Side-chain changes in a minibinder for a ubiquitin-like domain

The target was a ubiquitin-like domain-containing protein from Pentapetalae.

Target sequence: MAKLKFAGTWGGIIEVELENWTLTMLRDEVAKRSGLDSESIKLICAGKILKDNGDDTQTLAQLGIKENSKILSSRGAAPEEGKSIMAEEERARRLSRVK

Starting binder sequence: SNEEEEELEEHYNLMLEQINEALDGLEQIVKEIKSGKISKKERKEKRSEAREMLSIVYNAIDELKLSEKYREIAEKVEERADQILARLNN

Co-folded model of the target and the binder:
Amino acid sequence: MAKLKFAGTWGGIIEVELENWTLTMLRDEVAKRSGLDSESIKLICAGKILKDNGDDTQTLAQLGIKENSKILSSRGAAPEEGKSIMAEEERARRLSRVK
Amino acid sequence: SNEEEEELEEHYNLMLEQINEALDGLEQIVKEIKSGKISKKERKEKRSEAREMLSIVYNAIDELKLSEKYREIAEKVEERADQILARLNN
């Protein structure tokens, strides 16, 4: 079992089996603990968004996740459809900022 | 309690560390886009990835701003994110 540390929308520690767990399983566990929908969760590790190869057979170890890896958890952008209104407002606010 | 305060501080420190690493990754994506070494299709894909990552970073920054202790540094990393966004849009 390896400990992964999360911060962001949800923070905590999840113990996983790096050679057996997939990204889907990790998202499901974060969703269970956070109360968020698993499909809306985005995870960033080592400066990259965690993405599998689309067939859900890559293990966390194959994705480059290691013992004590630190992961930023967030709600991702809404699906391209209806939730884009909130994403567009946030993007517009960021683009209009003057500091 | 001190233990709860330390756990919250550790959480915010970890967020800040990950935000900075994400910003480093974003700077590399912008360099790739502007390098002239990738195709038009690849640049479009990299821009989409960068925008998705920036959205996540801004959400984390806004969460960090909720702490008075971390507000000032959150504003500094936000300025860095704004500069990256401006480069991405040019």

All structures and binding outcomes described here were computed, and none was measured in an experiment.

After the change Q18F in the binder's first helix, predicted affinity for the target was lower. Gln18 had rested against the target's Lys70 and Leu72. Phenylalanine kept those contacts and also reached Ala7 and Ile71, while the binder's Met53 gained the target's Ile44 and its Ala60 lost Leu72. The rigid ring may have fitted poorly despite touching more of the surface. The starting design remained the current lead.

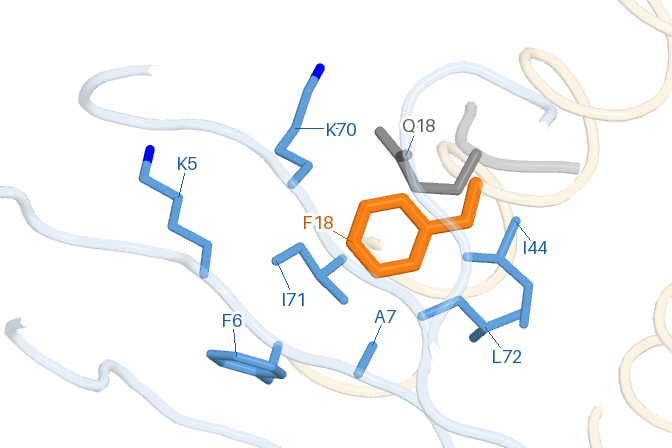
Q18F near the target's Ala7, Lys70, Ile71 and Leu72, with the old side chain in gray, the new one in orange and target residues in blue. Throughout, dashed lines are the polar contacts of just the one model drawn; the discussion ignores those that don't recur across predictions.

The next mutant combined M53Q and A60L in the second helix and was predicted to bind more loosely than the current lead. Met53 had lain across the target's Gly47, Lys48 and Ile49, whereas glutamine kept Ile49, lost Lys48 and hydrogen-bonded to the Gly47 backbone. Leu60 extended alanine's contact with the target's Leu72 to Gly8 and Ser74. Lost nonpolar cover or crowding by leucine could have been responsible, and neither change was kept.

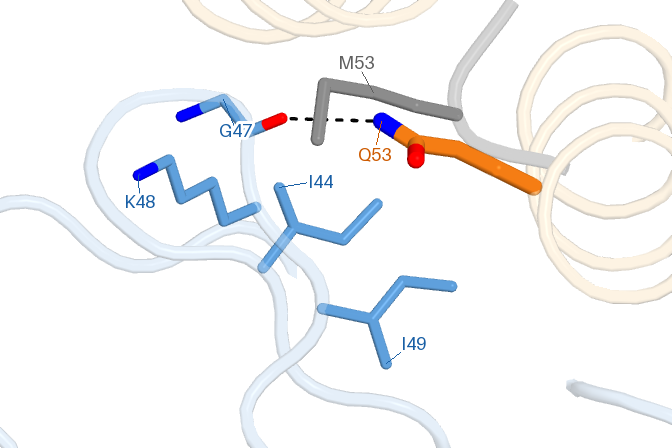
M53Q beside the target's Ile44, Gly47, Lys48 and Ile49.

With D82Y in the third helix, predicted engagement with the target held about steady. Asp82 had only grazed the target's Arg94 and Arg97, and tyrosine made no lasting contact. The binder shifted, losing the salt bridges from its Asp62 to Arg94 and its Glu78 to Arg97, which suggested that these pairs contributed little. The change was set aside.

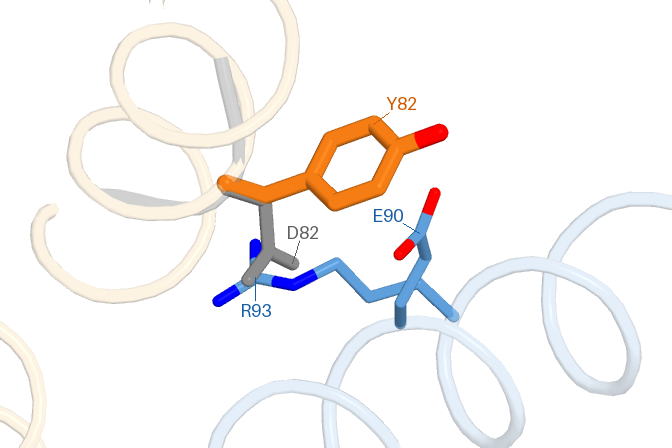
D82Y near the target's Glu90 and Arg93, with the old binder laid onto the new pose.

N59E and L85R together were expected to raise affinity. In the second helix, Asn59 had merely brushed the target's Ser74 and Arg75, but the longer glutamate hydrogen-bonded to Thr9, Ser74 and the Arg75 backbone. In the third helix, Leu85 had touched the target's Leu95, while arginine only skimmed Arg97. The binder's Ala22 also gained the target's Ile44, and its Met15 lost Ala7. The hydrogen bonds offered a plausible explanation, although this mutant alone could not separate the changes. It became the current lead.

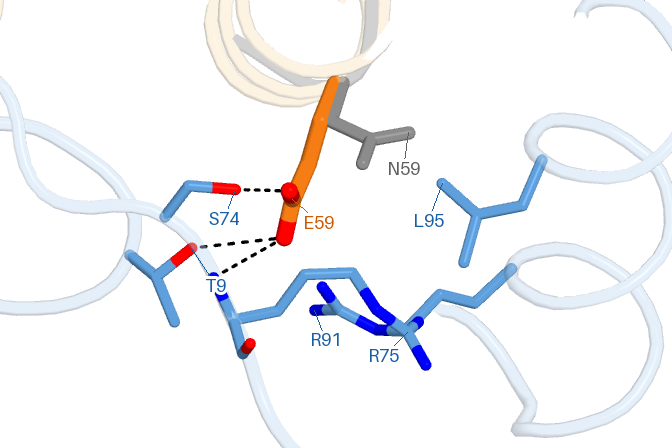
N59E among the target's Thr9, Ser74 and Arg75, with the old binder laid onto the new pose.

After E63M in the second helix, predicted affinity was higher. Glu63 had had no stable partner, whereas methionine settled against the target's loop at Gly8 and Thr9. The binder's Met15 regained Ala7, though its His11 no longer lay against Gly8. A flexible, nonpolar side chain probably suited the shallow surface offered by glycine and threonine. The change was carried forward.

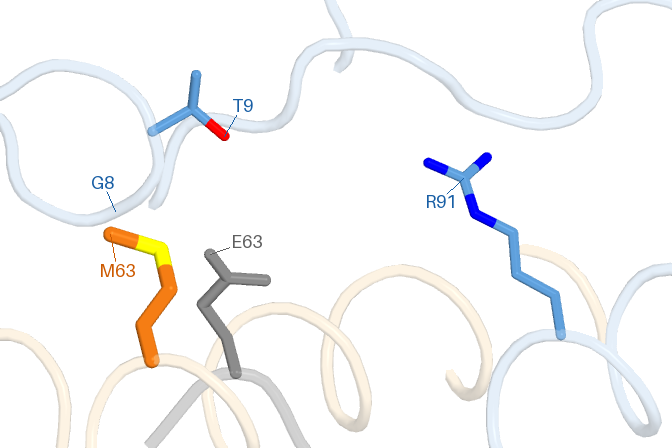
E63M beside the target's Gly8 and Thr9.

The mutant carrying H11Q in the first helix was modelled as a looser binder than the current lead. His11 had touched the target's Ala7 and hydrogen-bonded to the Gly8 backbone, but glutamine did neither and met Gly11 instead. The pose moved, parting the binder's Met15 from Ala7 and costing its Glu52 close contact with the target's Lys42. The imidazole ring apparently helped to position the helix, and histidine was retained.

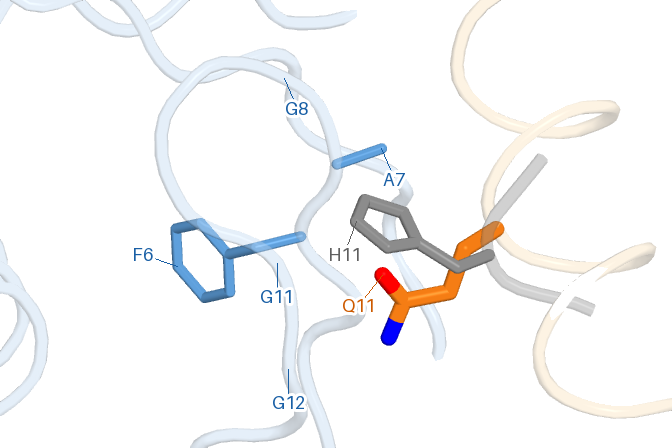
H11Q beside the target's Ala7, Gly8 and Gly11.

The N89Y mutant's computed engagement with the target stayed about level. Neither asparagine nor tyrosine at this end of the third helix held a contact with the target, so the aromatic ring seemed to have nothing to add, although the pose shifted. The current lead stood.

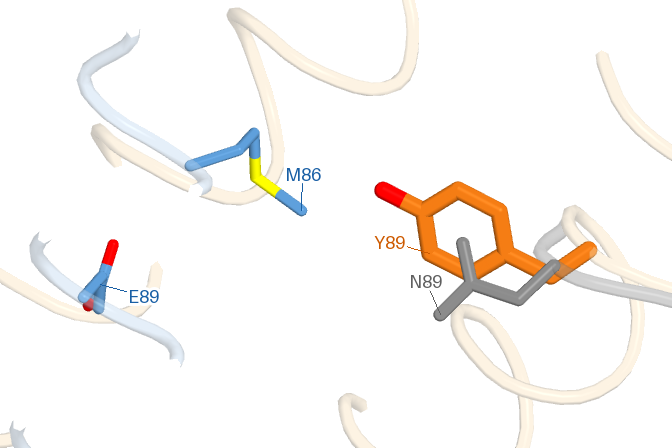
N89Y with the target's Met86 and Glu89.

L14Q in the first helix was expected to leave affinity essentially intact. Glutamine preserved leucine's contacts with the target's Lys5, Ala7 and Lys70 and added a hydrogen bond to the Lys5 backbone. As the binder moved, its Gln18 bonded to the Lys70 backbone and reached Ile71, and its Met53 met Ile44, while its Glu52 and Ala60 lost close contact with Lys42 and Leu72, respectively. Gains and losses may have cancelled, and the change was not adopted.

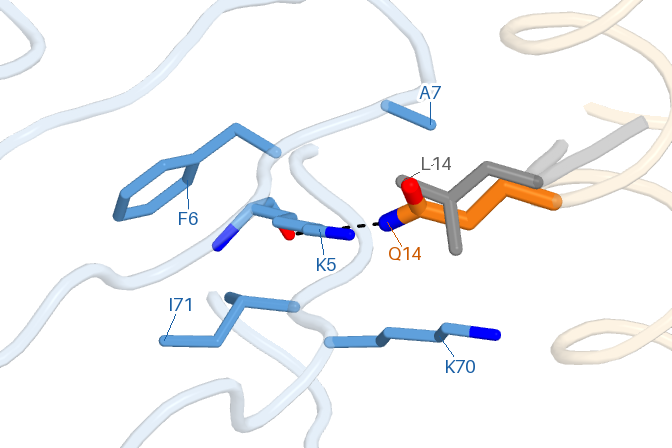
L14Q against the target's Lys5, Ala7 and Lys70.

After E17W, also in the first helix, predicted affinity was far lower. Glu17 had formed a salt bridge with the target's Lys70. Tryptophan could lie against that lysine but could not balance its charge, and the pose shifted. New contacts from the binder's Gln18 to the Lys70 backbone and Ile71 did not make up the difference. The lost charge pair, perhaps compounded by the indole's bulk, was the likely cause, and glutamate stayed.

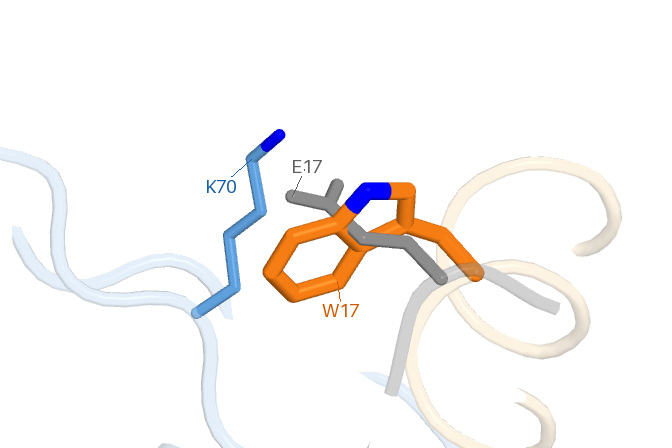
E17W beside the target's Lys70.

The mutant with E78Q in the third helix was predicted to bind about as tightly as the current lead. Glu78 had paired with the target's Arg94 and Arg97 in the starting design but by now had no steady partner. Glutamine found none either, and the pose shifted. The charge appeared dispensable, and the change was not taken up.

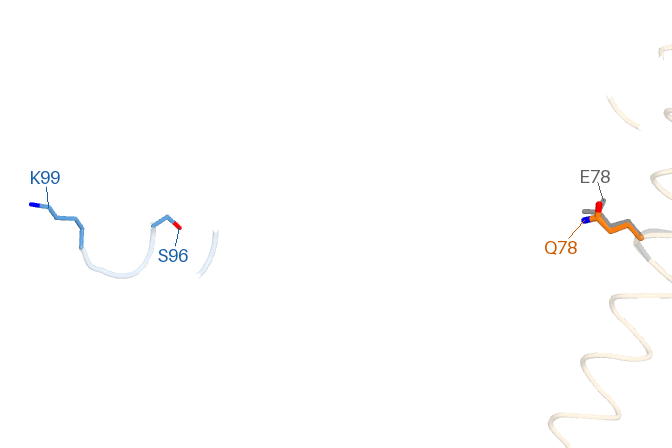
E78Q with the target's Ser96 and Lys99.

With E59N, which restored the binder's original asparagine, predicted engagement weakened. The hydrogen bonds to the target's Thr9 and Ser74 gave way to glancing contact with Ser74 and Arg75. In the shifted pose, the binder's Met53 gained Lys48 and its Glu52 lost close contact with Lys42. This reversal isolated the value of Glu59, whose longer reach and charged carboxylate probably suited the two hydroxyl groups. Glutamate was kept.

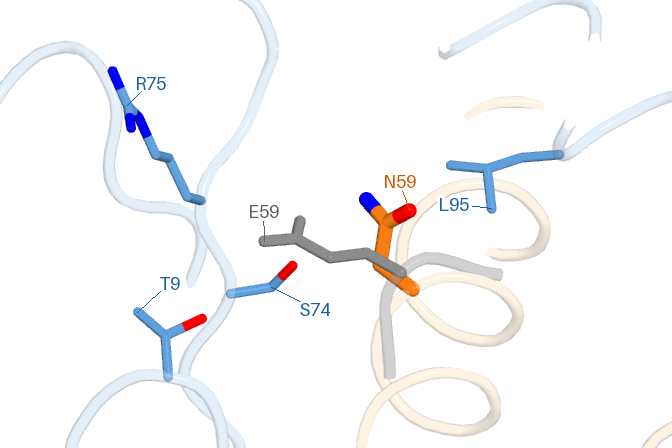
E59N near the target's Thr9, Ser74 and Arg75.

S55D in the second helix was expected to leave affinity much as it was. Ser55 had only just reached the target's Ala77, and aspartate formed no persistent contact. The added charge seemingly found no partner, and the current lead was unchanged.

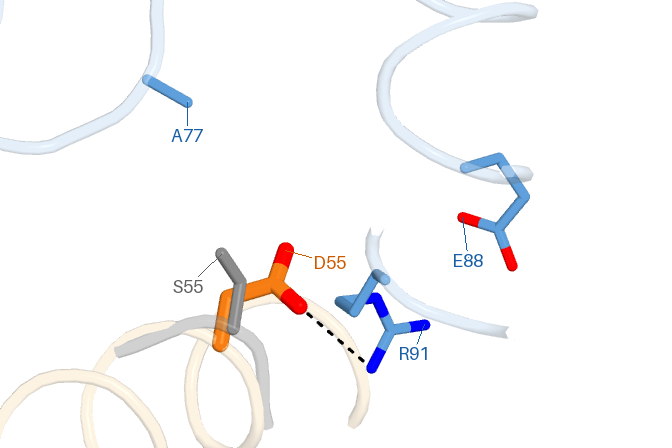
S55D near the target's Ala77, Glu88 and Arg91.

After R51I in the same helix, predicted affinity was about the same. Neither side chain engaged the target consistently, which probably explained why trading a positive charge for a branched hydrocarbon mattered so little. Arginine stayed in place.

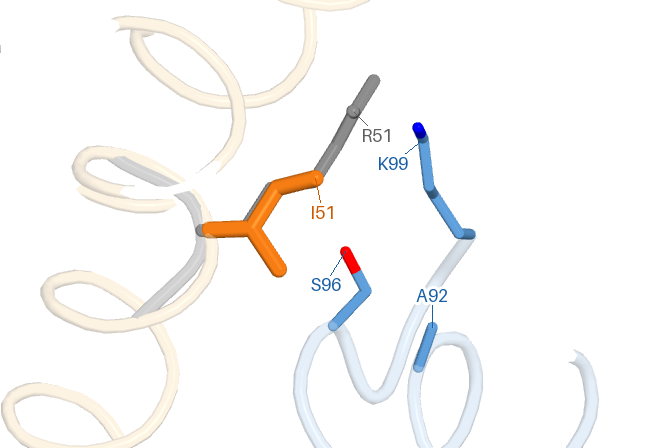
R51I with the target's Ala92, Ser96 and Lys99, the old binder being laid onto the new pose.

The mutant carrying Q18L in the first helix was modelled as a tighter binder than the current lead. Leucine kept glutamine's contacts with the target's Lys70 and Leu72 and added Ile71, while the pose shifted and the binder's Ala60 left Leu72. Phenylalanine had made similar contacts in the starting design with the opposite result, so contacts alone did not explain the gain. The smaller aliphatic side chain may have fitted this largely nonpolar stretch of strand better than a ring. This mutant became the current lead.

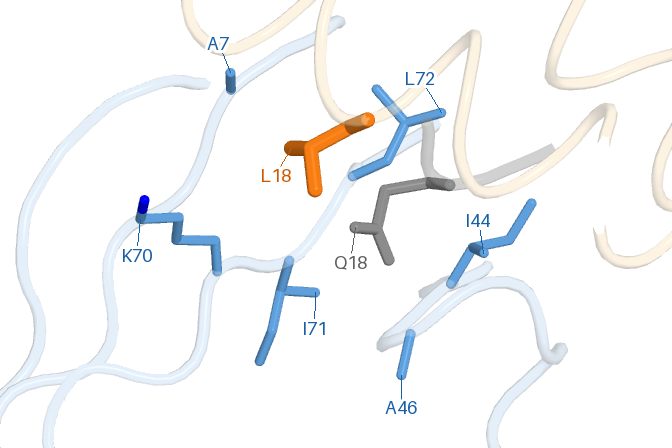
Q18L against the target's Lys70, Ile71 and Leu72.

With G25S and R85L combined, computed engagement remained about steady. In the first helix, serine turned glycine's faint contact with the target's Gly47 into closer packing and a hydrogen bond to its backbone. Arg85 had skirted the target's Ser96 and Lys99, and leucine similarly skirted Arg94. The binder's His11, Met53 and Ala60 gained Gly11, Gly47 and Leu72, respectively, while its Ala22 lost Ile44. Position 85 appeared peripheral, though opposing effects could not be excluded. Neither change was kept.

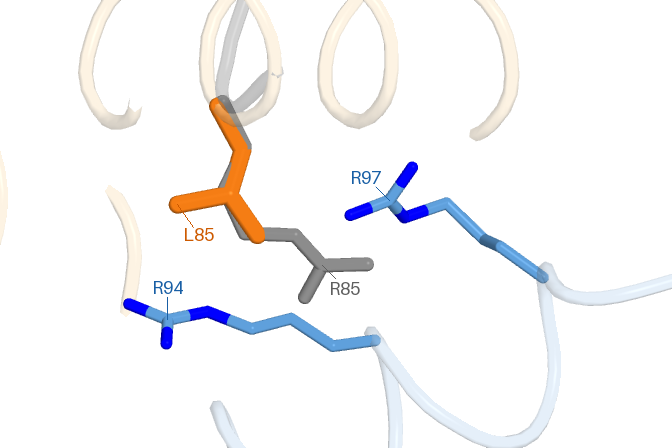
R85L near the target's Arg94 and Arg97, with the old binder laid onto the new pose.

E72P in the third helix was expected to leave affinity roughly unchanged. Neither residue made sustained contact with the target. Proline can disrupt a helix, and the pose did shift, but this site apparently tolerated it. The change was left out.

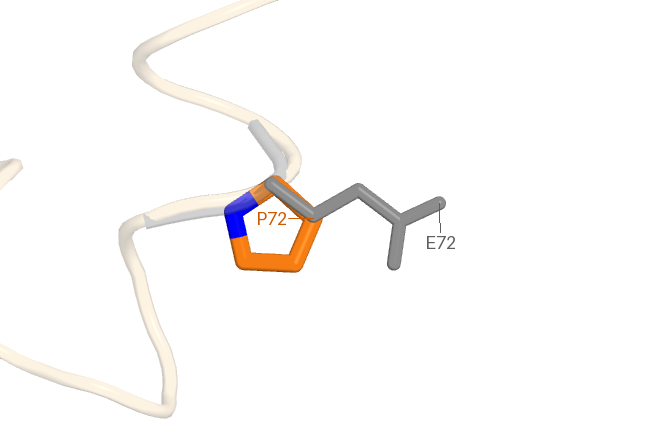
E72P with the old binder laid onto the new pose and no target residue close enough to be drawn.

The best design overall carried Q18L, N59E, E63M and L85R. It was predicted to bind far better than the starting design, with a confidently modelled interface.

Final binder sequence: SNEEEEELEEHYNLMLELINEALDGLEQIVKEIKSGKISKKERKEKRSEAREMLSIVYEAIDMLKLSEKYREIAEKVEERADQIRARLNN

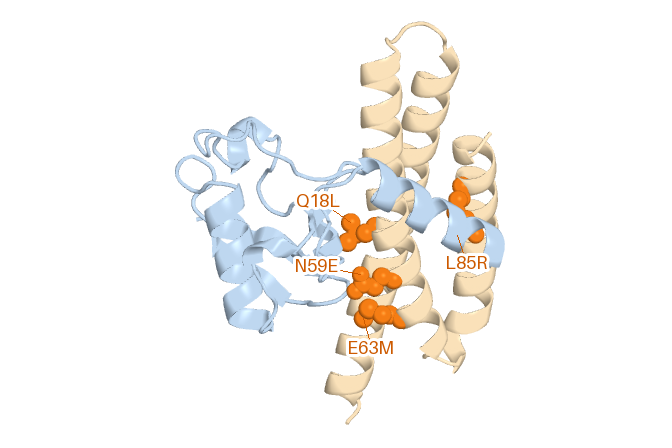
The final complex, with the target in pale blue, the binder in pale orange and the side chains that differ from the start as orange spheres.

The predictions favored a binder that gripped this target through its first two helices, with nonpolar side chains of moderate size: Leu18 against the target's Lys70, Ile71 and Leu72, and Met63 over Gly8 and Thr9. They also favored well-placed polar groups, namely the binder's Glu17 opposite Lys70, its His11 at the Gly8 backbone and its Glu59 at Thr9 and Ser74. Binder position 14 accepted leucine or glutamine. The binder's Met15, Ala22, Met53 and Ile56 supplied further nonpolar contact, and its Glu52 paired with the target's Lys42 and Lys51, but none of these was tested alone.

The predictions disfavored large aromatic rings at binder positions 17 and 18, glutamine at 11, the shorter asparagine at 59, and the combination of Gln53 with Leu60. Changes at 51 and 55, or at third-helix positions without a firm target partner, offered no clear predicted gain.